Target, a BolA-like protein from Metakinetoplastina: MFRMTRLRMAITAADIEAKLRNSEKLKPVHGVKVVDVSGGCGSFFNITVTSAAFRDRSLVQQHRLVNEVLKGEIPLIHGFSLTTKVE

Starting binder, a 120-residue nanobody: QVQLQESGGGLVQAGGSLRLSCAASGSLSGLVADDWDRQAPGKQRELVATITSGGSTDYADSVKGRFTISRDNAKNTVYLQMNSLKPEDTAVYYCNAMLQIGPRTLAQYWGQGTQVTVSS

Folding the sequences together gives this model.
Amino acid sequence: MFRMTRLRMAITAADIEAKLRNSEKLKPVHGVKVVDVSGGCGSFFNITVTSAAFRDRSLVQQHRLVNEVLKGEIPLIHGFSLTTKVE
Amino acid sequence: QVQLQESGGGLVQAGGSLRLSCAASGSLSGLVADDWDRQAPGKQRELVATITSGGSTDYADSVKGRFTISRDNAKNTVYLQMNSLKPEDTAVYYCNAMLQIGPRTLAQYWGQGTQVTVSS
């Protein structure tokens, strides 16, 4: 028996939400919503982050900032859609 | 919906060259940028190179002058030419595509990665 369900399949929407809410790079965080849209497989998520840290950054820069926060999770997923808001 | 597949990794001696490919399947409507990232064991994930849909490029300081990103739009393929490789370039290399699907929304897709090992 092998352990195919270990860390490769363990990433949840709650894990991602906690990472985003507690990030020093995104403070202050005003809102986070994360939904697993891969049928519970943890491979694709819809994410919304509201953070003042996005102010004065281009859209791509805002998204790359979130990528830095999620650098440990990204290798374990296929992708996500991310909506960024400043307020 | 979009799948990315890296290829071209391998073992190479210091000073050598490799060319990585990232082939995309599915629709790239709304493409704004492709990135190459890398992650060595025990290190933080690092943005290595980016190319915009308009062809503008940018590079991490650690690879400037040695690495070149390019895109063949007809093949939906992004390349990373890596010259003058050093042991510190050893990492798993990932490609990423960013597609704008709404005014403030990007969809991002990642490949599974390809290992590059540079021996001294």

The site spanned a helical face of the target (L59, V60, H63, R64, N67) and the neighboring strand, G79 to T84. The binder's CDR3 ran along that strand, pairing backbone to backbone. Numbering is sequential along each chain, not by an antibody scheme. Every structure and binding effect here was computed, not measured. Each design was compared with the working design, the best so far, which changed only where stated.

The first design was L106→M + Y109→G, both in CDR3. L106 had rested against target L59, V60 and H63, and Y109 against target F44. The mutations compromised predicted affinity. M106 kept those neighbors but lost a backbone hydrogen bond to H63, and glycine left F44 uncovered. Either loss could have mattered.

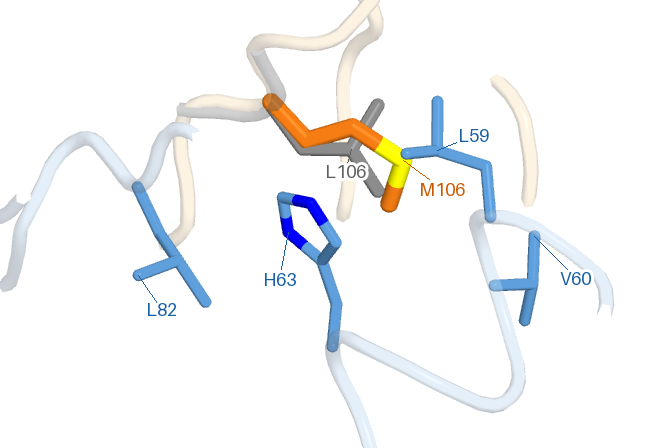
L106→M beside target L59, V60 and H63, with the old side chain gray, the new one orange and target residues blue. Only one of the repeated predictions is pictured each time, with dashes for its possible hydrogen bonds; the text follows the consensus of the predictions, so the two can differ.

In D35→Y + R104→K, CDR1's D35 had formed a salt bridge with target R64, and CDR3's R104 had hydrogen-bonded to target Q62 and T84. The predicted effect on binding was about nil. Y35 lay against R64, perhaps offsetting the lost charge pair, and K104 kept only the backbone pairing with T84.

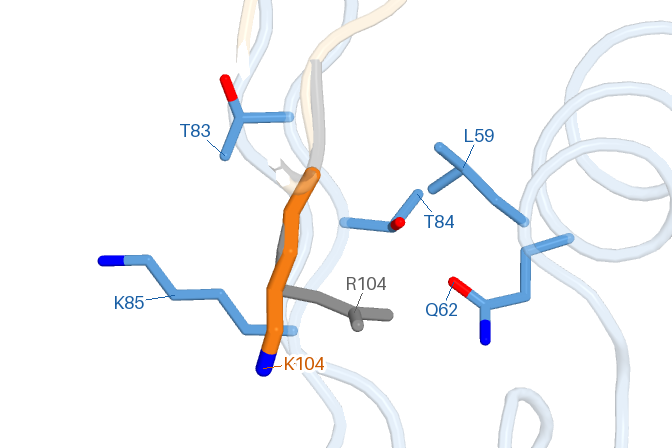
R104→K near target Q62, T83 and T84.

P103→R + T105→P changed a CDR3 proline that grazed target L59 and a threonine that hydrogen-bonded to target T83. Predicted binding came out far weaker. The binder could not be placed reliably, so no contacts could be read. Moving a proline may have distorted the strand-pairing stretch.

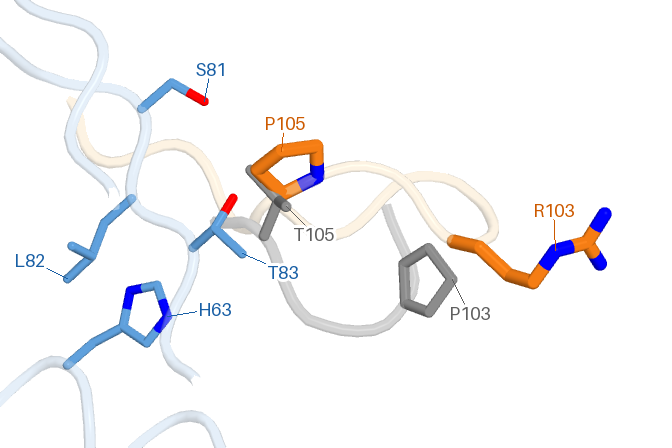
T105→P and P103→R with target H63, S81, L82 and T83.

R104→T + Q108→T replaced the arginine bonded to target Q62 and T84, and a CDR3 glutamine that hydrogen-bonded to target N67 and lay against F80. With both present, the modelled hold loosened sharply. The backbone pairing survived, but those side-chain contacts vanished. Threonine was probably too short to reach N67.

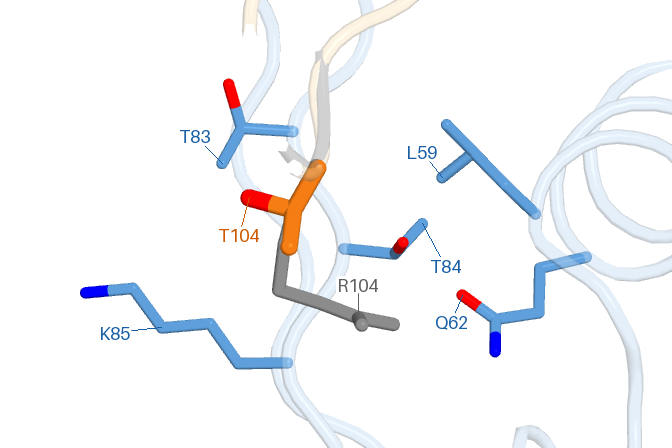
R104→T near target Q62, T83 and T84.

D35→W + L106→M altered the salt-bridge partner of target R64 and the leucine against target L59, V60 and H63. The mutant looked like a step backward in predicted binding. W35 found no stable partner, binder T50 lost its bond to R64, and M106 lost V60 and the H63 hydrogen bond. Poorer contact with the helix was a plausible cause.

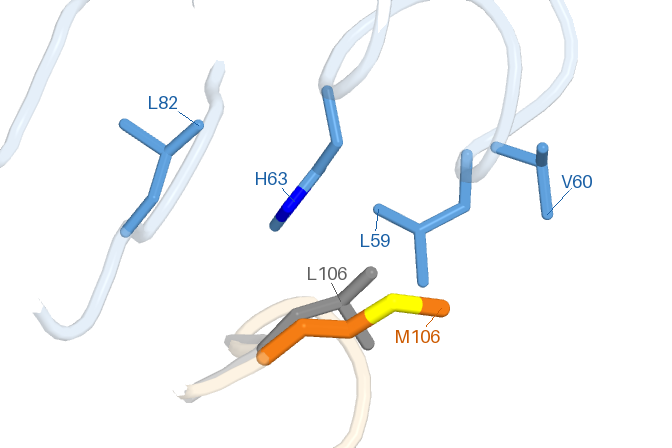
L106→M beside target L59, V60 and H63.

In T50→Y + R104→S, CDR2's T50 had hydrogen-bonded to target R64, and R104 to target Q62 and T84. By the model, the pair likely had little effect on binding. Y50 leaned on R64, and S104 kept the T84 backbone pairing. This suggested that the arginine side chain was dispensable, and thus that Q108→T explained the earlier drop.

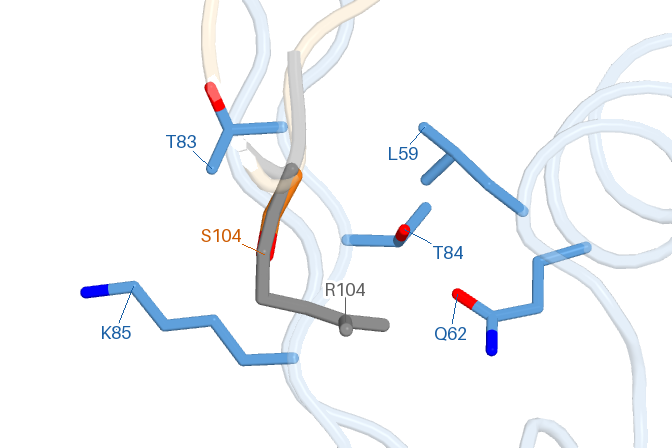
R104→S near target Q62, T83 and T84.

I101→Y + T105→H replaced a CDR3 isoleucine that brushed target S81 and the threonine bonded to target T83. The mutations severely compromised predicted affinity. Y101 made no lasting contact, and H105 bonded to S81 instead of T83, apparently a poor substitute.

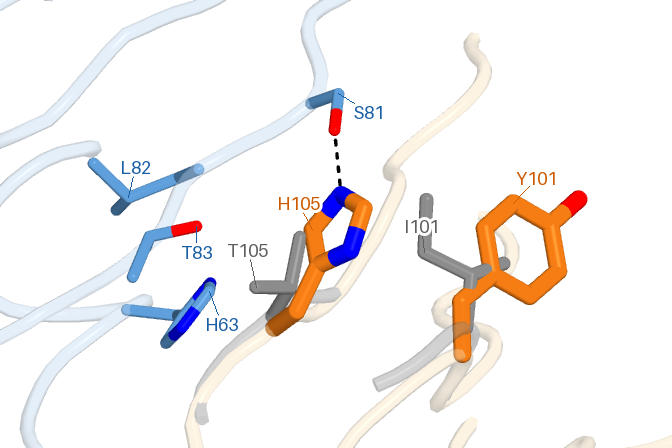
T105→H and I101→Y with target S81, L82 and T83.

In R104→K + L106→T, the arginine had bonded to target Q62 and T84, and the leucine had touched target L59, V60 and H63. The predicted effect was favorable, and this became the working design. T106 stayed against L59 and H63 and hydrogen-bonded to H63, as did the K104 backbone. Binder V32 reached V60, and binder M98 reached V60 and H63. A smaller, polar residue at 106 may have let the helix sit closer, though neither mutation was tested alone.

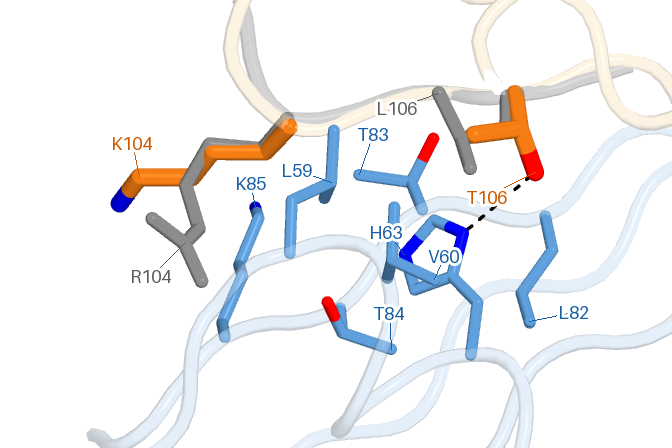
L106→T and R104→K with target L59, V60, H63 and T84.

K104→N + T106→L changed both residues now bonded to target H63. Predicted binding came out weaker than for the working design. N104 lost its H63 bond, and L106 bonded to H63 through its backbone. The leucine regained V60 while binder V32 and M98 lost it, consistent with leucine crowding them out.

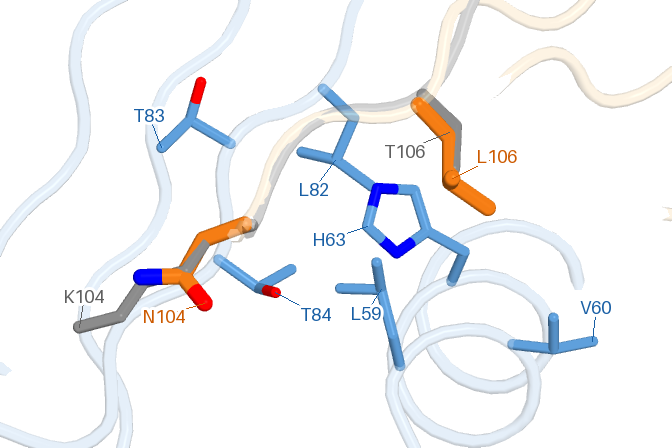
T106→L and K104→N with target L59, V60, H63 and T84.

In T50→L + Y109→M, the threonine had hydrogen-bonded to target R64, and the tyrosine had lain against target F44 and H78. With the pair in place, the modelled hold tightened, and both mutations joined the working design. L50 and binder M98 settled against R64, and binder A33 reached V60, while M109 only skimmed H78 and G79. Arginine's long aliphatic stem can accept nonpolar neighbors, which may explain the gain.

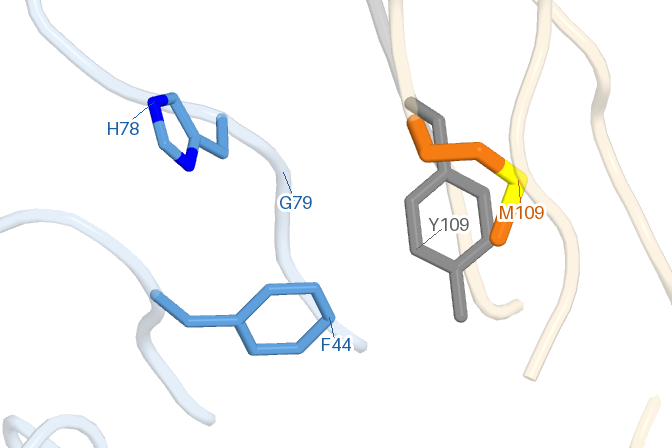
Y109→M near target F44, H78 and G79.

D35→H + T106→S replaced the aspartate paired with target R64 and the threonine against target L59 and H63. The prediction looked like a setback. H35 gave up the salt bridge and only brushed N67. S106 kept the H63 hydrogen bond but lost the nonpolar contacts, presumably for want of threonine's methyl group.

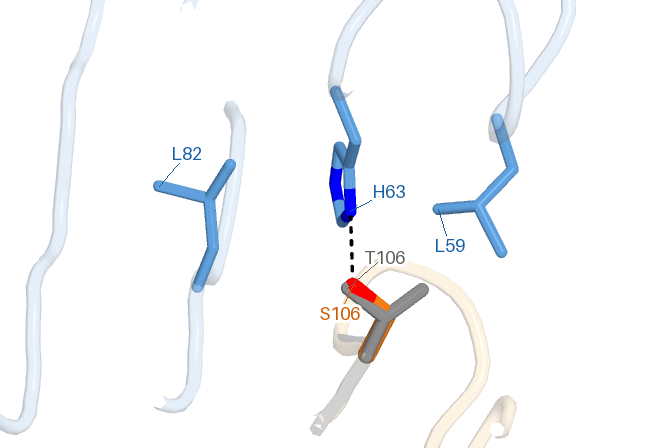
T106→S beside target L59, H63 and L82.

In V32→P + T105→V, CDR1's V32 had touched target V60, and T105 had bonded to target T83. The model indicated that binding likely fell a long way. P32 hardly reached V60, and binder K104 lost its H63 bond. V105 still touched T83 but could not hydrogen-bond to it, hinting that threonine's shape alone was not enough.

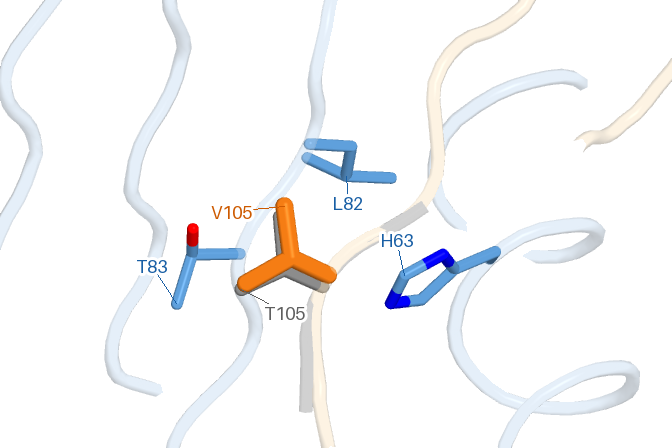
T105→V near target H63, L82 and T83.

A33→S + T106→V changed a CDR1 alanine against target V60 and the threonine bonded to target H63. The mutations badly compromised predicted affinity. S33 gained a hydrogen bond to R64, but V106 had no hydroxyl for H63. Binder V32 and M98 left V60, and binder L50 left R64, suggesting a wider loosening along the helix.

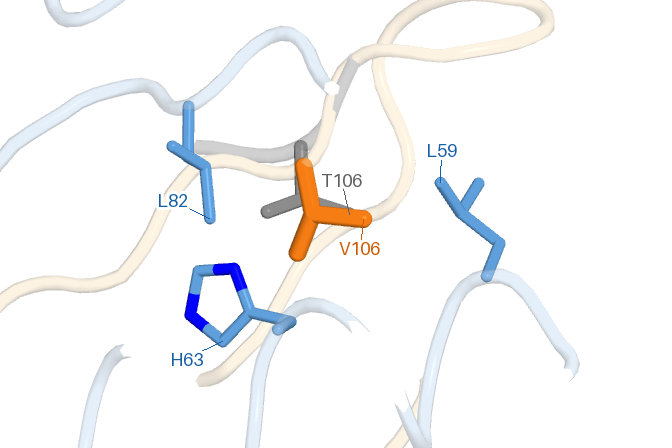
T106→V beside target L59, H63 and L82.

In K104→R + A107→E, the lysine had contacted target H63 and T84, and CDR3's A107 had grazed target F80 and S81. The predicted effect was essentially neutral. R104 added a bond to the T84 backbone and E107 reached F44, but these peripheral contacts seemed to add little.

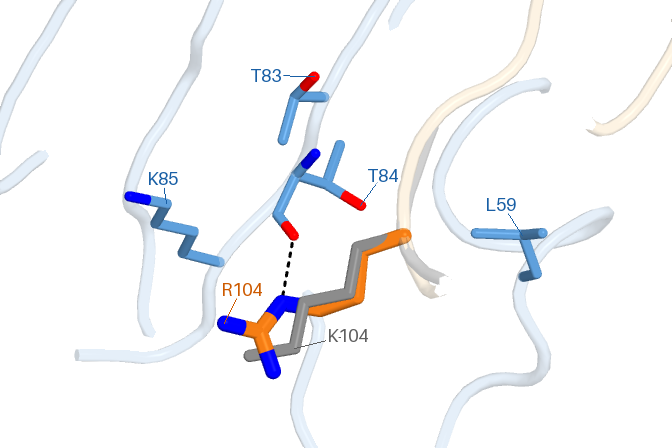
K104→R near target L59, T83 and T84.

L50→Q + T105→M replaced the leucine against target R64 and the threonine bonded to target T83. Predicted binding came out much weaker. Q50 still lay against R64, whereas M105 lost the hydrogen bond and only skimmed its surroundings, making it the likelier cause.

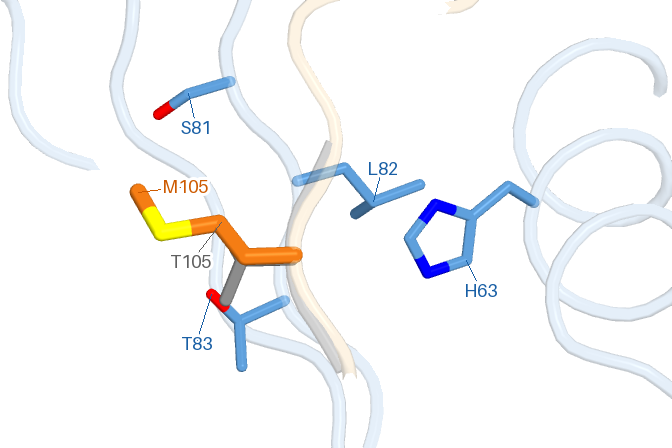
T105→M near target H63, L82 and T83.

In T106→I + A107→L, the threonine had bonded to target H63, and the alanine had brushed target F80 and S81. With both mutations, the modelled hold loosened. L107 reached F44 and S81, but I106 lost the H63 hydrogen bond, and binder M98 lost V60 and H63. The new contacts apparently did not make up for those lost on the helix.

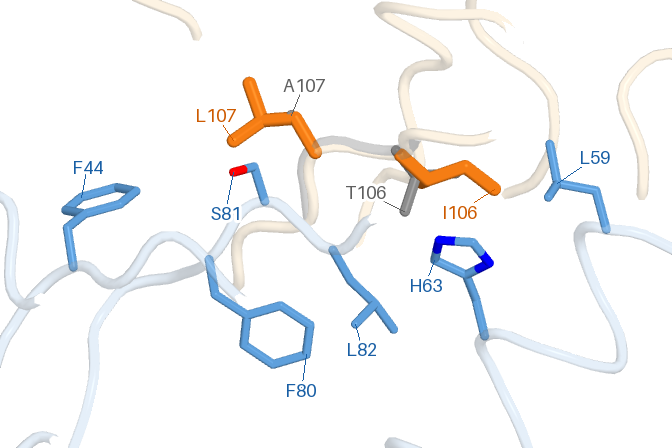
T106→I and A107→L with target F44, H63, F80 and S81.

The best design overall was T50→L + R104→K + L106→T + Y109→M. It was predicted to bind far better than the start, with a confidently modelled interface.

Final sequence: QVQLQESGGGLVQAGGSLRLSCAASGSLSGLVADDWDRQAPGKQRELVALITSGGSTDYADSVKGRFTISRDNAKNTVYLQMNSLKPEDTAVYYCNAMLQIGPKTTAQMWGQGTQVTVSS

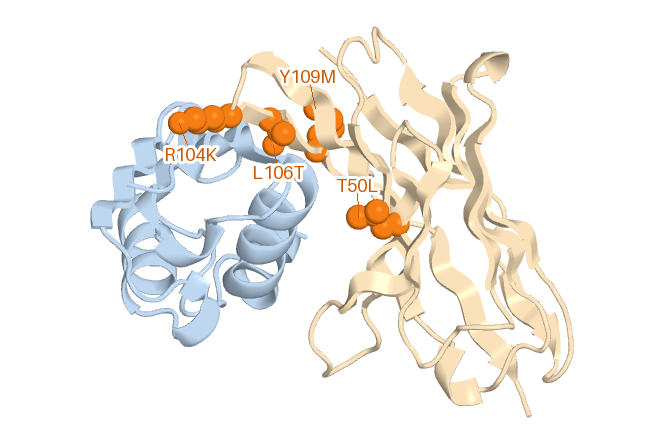
The whole final complex, with the target pale blue, the binder pale orange and side chains that differ from the start as orange spheres.

Mutations always came in pairs, so single-position lessons remained inferences. The predictions favored a CDR3 whose backbone at 104, 106, 108 and 110 paired with target T84, L82, F80 and H78. They favored threonine at binder 105, bonding to target T83; every design that replaced it fared far worse. They also favored threonine at 106, which offered both a hydroxyl for target H63 and a methyl for nonpolar contact, and glutamine at 108, long enough to reach target N67.

On the helix, the predictions favored nonpolar binder residues: V32, A33 and M98 around target V60, and L50 against target R64, alongside the D35 salt bridge. Binder positions 104 and 107 seemed more tolerant, and 109 did not need an aromatic ring. The changes to avoid were replacing either CDR3 threonine in the final design, shortening Q108, and probably putting tryptophan or histidine at 35.